# Designing a minibinder for a gammaproteobacterial cyclase

The target is a cyclase from Gammaproteobacteria.

Target sequence: MNTMVMIEINNGTFDDWKKGFDDLADQRAQFSRNAKVGKIDDNTAIVVVDVFDPAGMMAMFNSDAAKKMAEEMGVVRTPYKLQEMG

Starting binder: MVEVEVLSVKPFRDDDGNLAYLVVLRTKEDDTSVEYARELADAAREYLSENYSEFSDDIKDVAVALIGLIVFAVVIPN

Computed backbone of the complex, before any changes:
Amino acid sequence: MNTMVMIEINNGTFDDWKKGFDDLADQRAQFSRNAKVGKIDDNTAIVVVDVFDPAGMMAMFNSDAAKKMAEEMGVVRTPYKLQEMG
Amino acid sequence: MVEVEVLSVKPFRDDDGNLAYLVVLRTKEDDTSVEYARELADAAREYLSENYSEFSDDIKDVAVALIGLIVFAVVIPN
Repeated sequence: MNTMVMIEINNGTFDDWKKGFDDLADQRAQFSRNAKVGKIDDNTAIVVVDVFDPAGMMAMFNSDAAKKMAEEMGVVRTPYKLQEMG
Repeated sequence: MVEVEVLSVKPFRDDDGNLAYLVVLRTKEDDTSVEYARELADAAREYLSENYSEFSDDIKDVAVALIGLIVFAVVIPN
């Protein structure tokens, strides 16, 4: 896994966010694979994923669908580059 | 000898229900080498082994993100 995305959900819950996240699975498959989603708490999620097209990921974060989630649930996404240690 | 401070540990479960750990560390050095990253990953695993009785050191994946002196270590046991 080469990418970690920290998700803050400022006006909603993990379950609300997870439904929207799952609805975008086909779009995510165009730039990533093997996503693992964790619930840190009701307002914080972690996504660990293998991104093979970083530009595609940024395009999806800037998409109308992602902006709608941000507006509706107060979602803030912070990607971090992971170094795999085995 | 790596010098780190463990700032937090956040256990979480993935979609399959498997336990994993987000470990946040503060380092003394702003070093980006692979060798240093491995030392930080090892420090995170050692901390978990010493402090979390349910932790298994049979590791599926370990990965780190280094942001200045802050380190995120994601530790995924088998």

All structures and binding outcomes here are computer predictions, not measurements.

1. What does I76V do to binding? It leaves predicted binding about the same. In the binder's fourth strand, Ile76 rests against target Lys36, whereas the shorter valine meets target Met1 instead. The change is not kept.

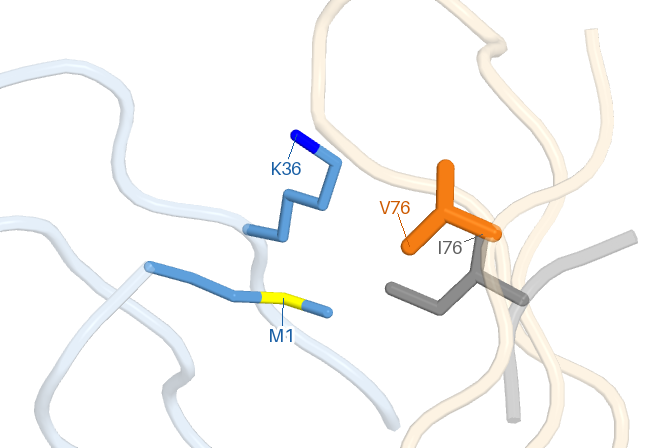
I76V beside target Met1 and Lys36, with the old side chain gray, the new one orange and target residues blue. In every panel, a dashed line is a polar contact in that particular model; some don't hold up in repeat predictions, and the text doesn't count them.

2. Does the A37S/F72G variant hold the target more tightly? No, its predicted grip is far weaker, and it has no reliable bound position. Binder Ala37, in the helix, normally touches target Met85, while Phe72, in the fourth strand, covers target Met4 and Tyr80. Losing the ring could remove packing and loosen the strand, but the changes cannot be judged separately.

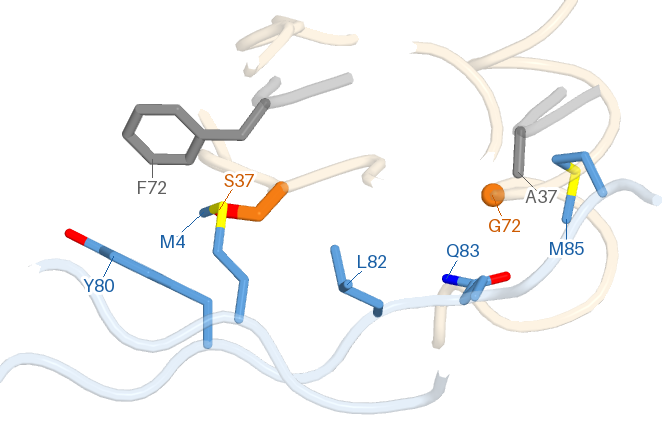
A37S/F72G laid onto the earlier design's pose, near target Met4, Tyr80, Leu82, Gln83 and Met85.

3. What does V62L do to affinity? It lowers predicted affinity sharply, leaving no convincing complex. Val62, in the binder's third strand, lies against target Met85 and shares a backbone hydrogen bond with it. Leucine branches farther from the backbone and may suit this strand pairing poorly.

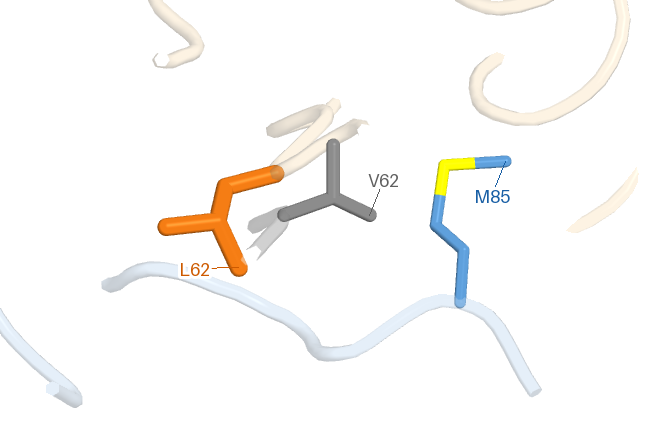
V62L beside target Met85.

4. How does A37M affect binding? It enhances predicted binding. Alanine touches only target Met85, but the long, flexible methionine also reaches target Gln83, which probably explains the gain. Binder Asp61 gains hydrogen bonds to the backbone of target Met85 and Gly86, although binder Val62 and Ala63 give up some packing. This becomes the best design so far, and Met37 carries forward.

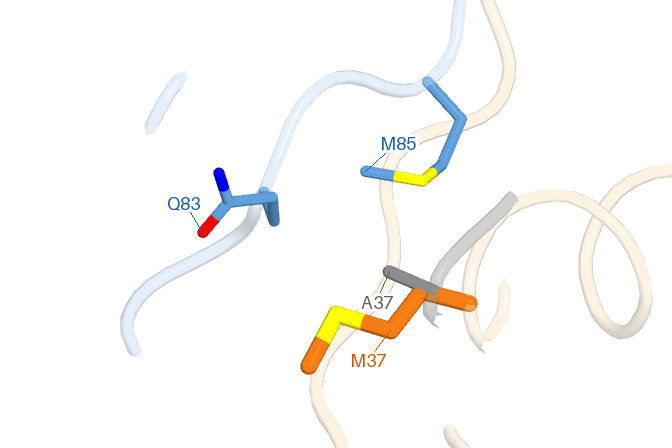
A37M beside target Gln83 and Met85.

5. Does L66A tighten the hold? Seemingly not; the predicted grip stays similar. Neither leucine nor alanine at this third-strand position touches the target consistently, so the side chain appears to matter little. Leu66 stays.

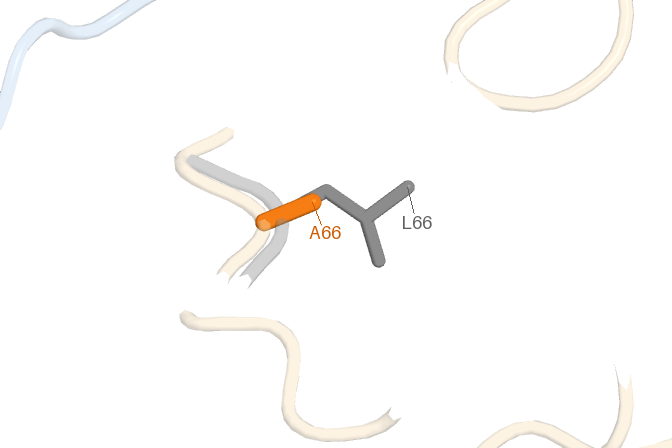
L66A, with no target residue close enough to draw.

6. What happens to affinity with V62I/P77K? Predicted affinity hardly moves. Binder Ile62 keeps the backbone bond to target Met85 and adds side-chain contact with it, while binder Asp61 loses its hydrogen bonds to the target's tail. Loop position 77 makes no lasting contact as proline or lysine. Neither change is kept.

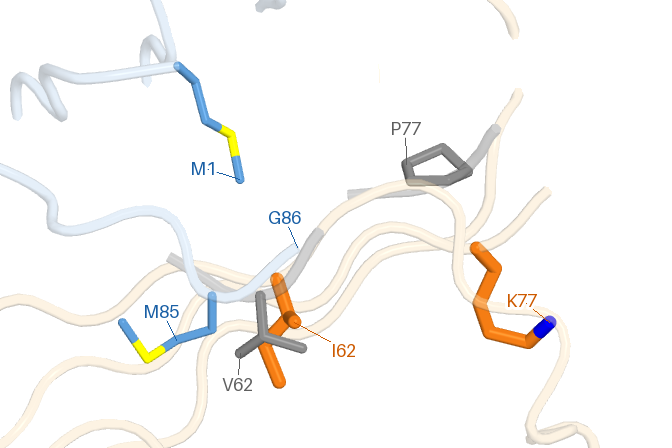
V62I/P77K with target Met1, Met85 and Gly86.

7. What does M37L do to binding? It impairs predicted binding. Leucine still touches target Gln83 and Met85. Binder Asp61 loses its bond to the Met85 backbone, but that also happens harmlessly in step 5, so the contacts do not explain the decline. Methionine's unbranched chain may simply fit better, and it stays.

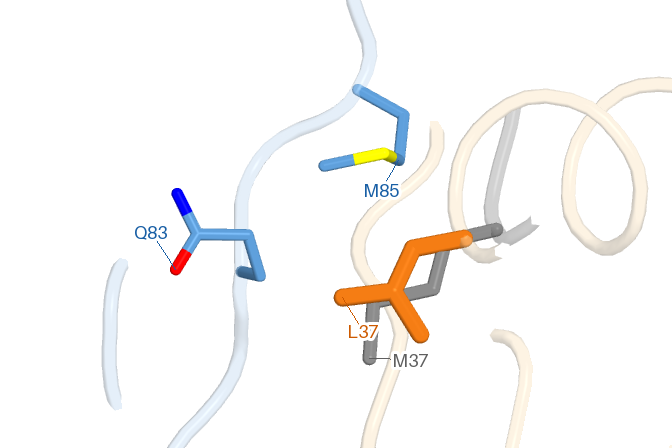
M37L beside target Gln83 and Met85.

8. Does the V62A/L66A variant grip more firmly? No, the modelled grip is far weaker, with no dependable placement on the target. Since L66A alone makes little difference, V62A is the likely cause. Alanine may be too small, and too weak a strand former, to support the pairing with target Met85.

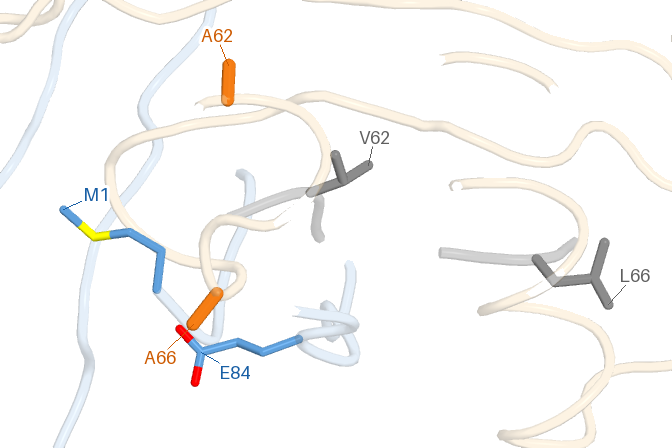
V62A/L66A laid onto the earlier design's pose, with target Met1 and Glu84.

9. What does V62I alone do to affinity? It leaves predicted affinity essentially unchanged and is not kept. As in step 6, isoleucine preserves the backbone bond and touches target Met85, while binder Asp61 loses its hydrogen bonds to the tail. Valine and isoleucine both branch at the beta carbon, a strand-friendly shape that may explain why they are tolerated where leucine and alanine seem not to be.

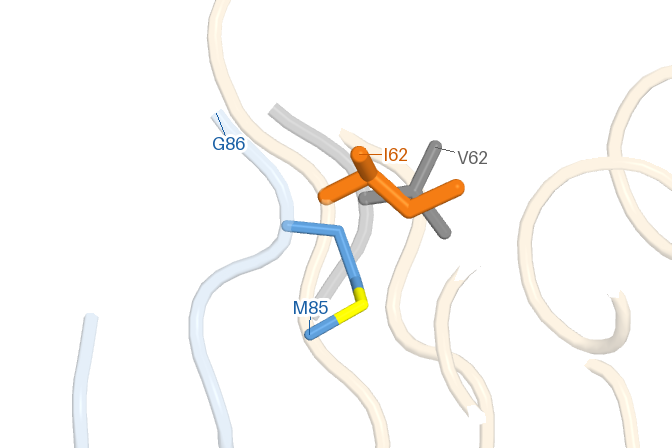
V62I beside target Met85 and Gly86.

10. How does A20W/V62I affect binding? It greatly enhances predicted binding. Ala20, in the binder's second strand, makes no sustained contact, whereas tryptophan lies against target Lys36 and Val48. Its broad ring probably covers both the valine and the lysine's hydrocarbon stem. Binder Asp16 takes over from Asp14 in a salt bridge to that lysine, and Ile62 keeps its backbone bond. Because V62I alone is neutral, Trp20 likely supplies the gain. Both changes join Met37 in the best design so far.

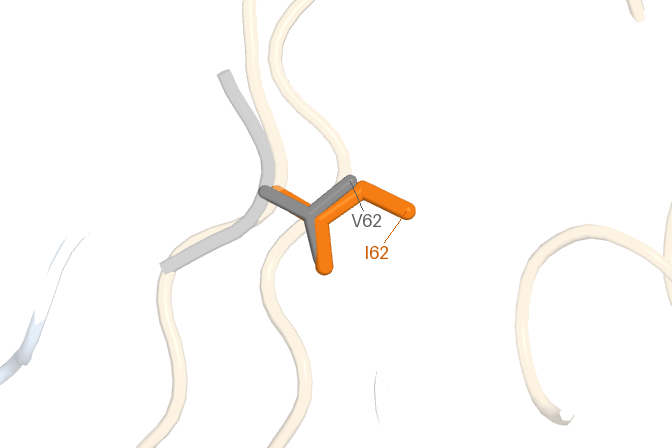
V62I, with no target residue close enough to draw.

11. Does the M37H/A41M variant hold on more tightly? No, its predicted grip loosens greatly. In the binder's helix, His37 keeps contact with target Gln83 but loses target Met85, which Met41 touches as Ala41 did. Binder Arg38 also loses its hydrogen bond to the Met85 backbone. A polar ring at 37, crowding at 41, or both could be responsible.

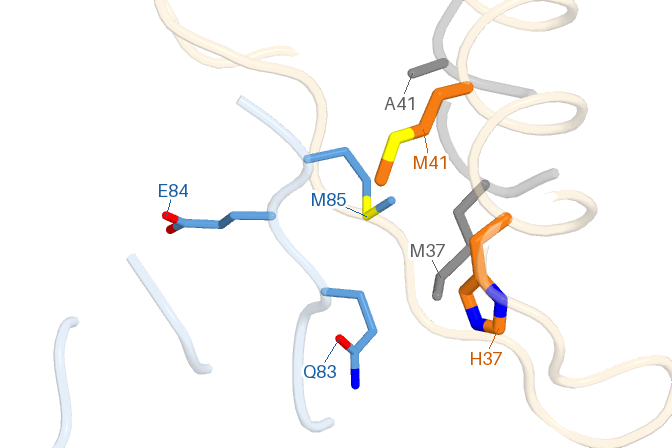
M37H/A41M beside target Gln83, Glu84 and Met85.

12. What does R38I do to affinity? Predicted affinity falls steeply, and no trustworthy bound arrangement emerges. From the binder's helix, Arg38 lies along target Met85 and hydrogen-bonds to its backbone. Isoleucine is shorter and its side chain cannot make that bond, which suggests that reach and polarity matter here.

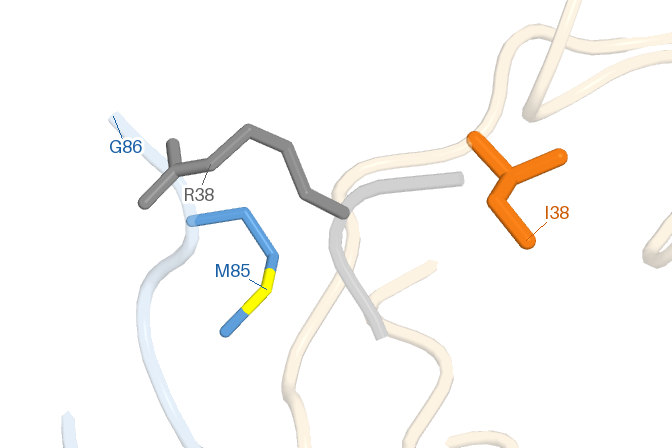
R38I laid onto the earlier design's pose, near target Met85 and Gly86.

13. What does F12L/A63R do to binding? It severely impairs predicted binding. In the binder's first strand, leucine keeps phenylalanine's contacts with target Gly38, Ile40 and Ile46. In the third, arginine keeps alanine's contacts with target Leu82 and Glu84, adding a salt bridge to Glu84 and a hydrogen bond to target Met1. Binder Leu22 and Asp61 lose some contacts, but these shifts do not clearly explain so large a drop, and neither change can be singled out.

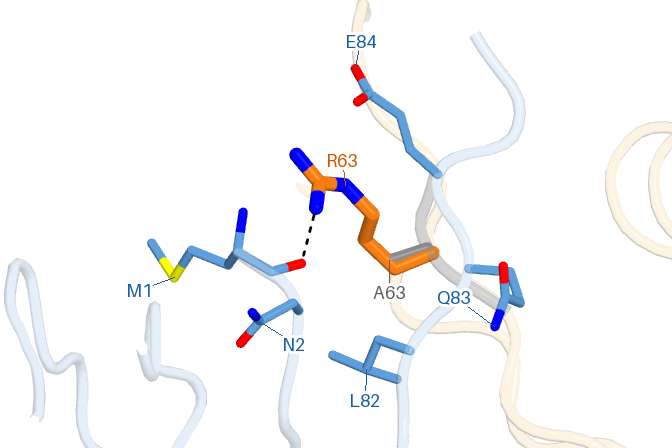
A63R among target Met1, Asn2, Leu82, Gln83 and Glu84.

14. Does the W20Q/L22V variant cling more tightly? No, its predicted hold is much weaker, with no well-defined docking position. Both changes shrink side chains on the binder's second strand, where Trp20 covers target Lys36 and Val48, and Leu22 meets target Met6. Losing the ring probably hurts, given step 10, though L22V may contribute.

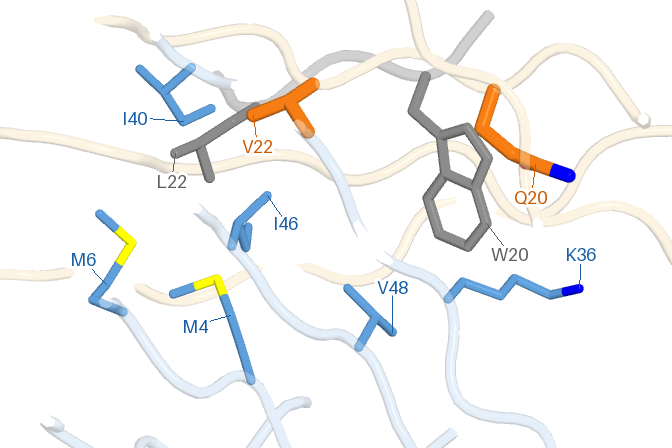
W20Q/L22V near target Met4, Met6, Lys36, Ile40, Ile46 and Val48.

15. What does F72L do to affinity? It lowers predicted affinity. Leucine still reaches target Met4 and Tyr80, while binder Val74 gains contact with Met4 and binder Leu22 loses target Met6. A flat aromatic ring probably fills this space better, so Phe72 stays.

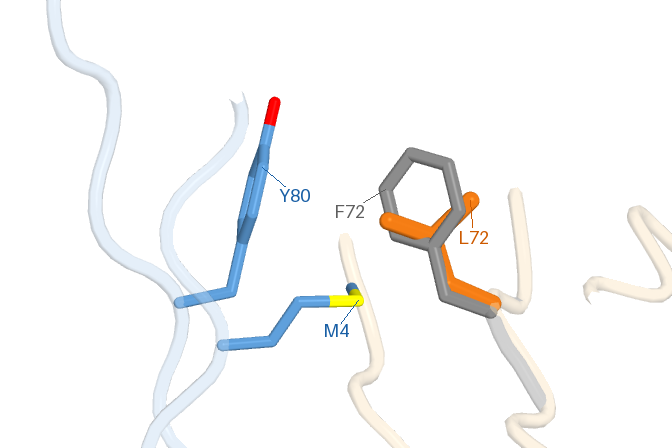
F72L beside target Met4 and Tyr80.

16. How does I76V affect binding now that Trp20, Met37 and Ile62 are present? Predicted binding is again about the same. Both side chains touch target Met1, so isoleucine's extra methyl group seems dispensable. The change is not kept.

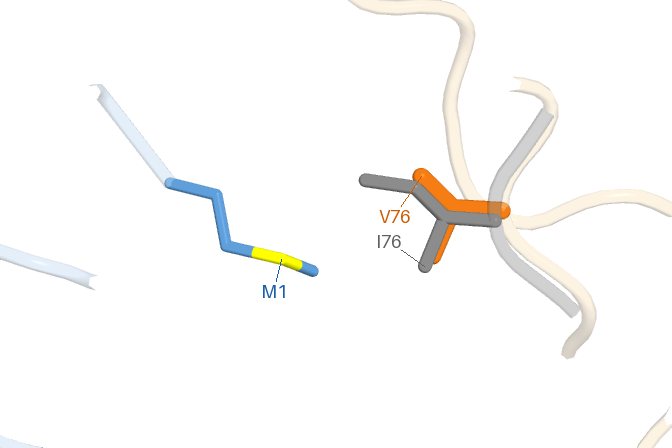
I76V beside target Met1.

The best design overall comes from step 10 and carries A20W/A37M/V62I. It is predicted to bind far better than the starting binder, with a confidently modelled interface.

Final binder: MVEVEVLSVKPFRDDDGNLWYLVVLRTKEDDTSVEYMRELADAAREYLSENYSEFSDDIKDIAVALIGLIVFAVVIPN

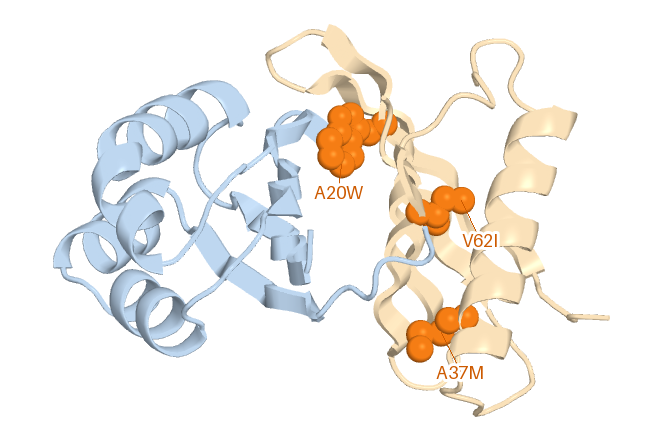
The final complex, with the target pale blue, the binder pale orange and side chains that differ from the start as orange spheres.

What does this target want from a binder? The predictions favor nonpolar coverage of its sheet and close support for its C-terminal tail. On the sheet, they favor a large aromatic at binder position 20, against target Lys36 and Val48, and phenylalanine at 72, against target Met4 and Tyr80. Binder Phe12 and Leu22 extend this coverage, though neither is changed alone.

Along the tail, binder positions 62 and 64 form backbone bonds with target Met85 and Gln83. The predictions favor valine or isoleucine at 62, flexible methionine at 37 and hydrogen-bonding arginine at 38. Positions 66 and 76 tolerate the smaller side chains tried.

The single changes to avoid, by these predictions, are leucine at 37, 62 or 72 and isoleucine at 38, and alanine at 62 is probably also harmful. A37S/F72G, M37H/A41M, F12L/A63R and W20Q/L22V are disfavored as pairs, even though one of them adds a salt bridge.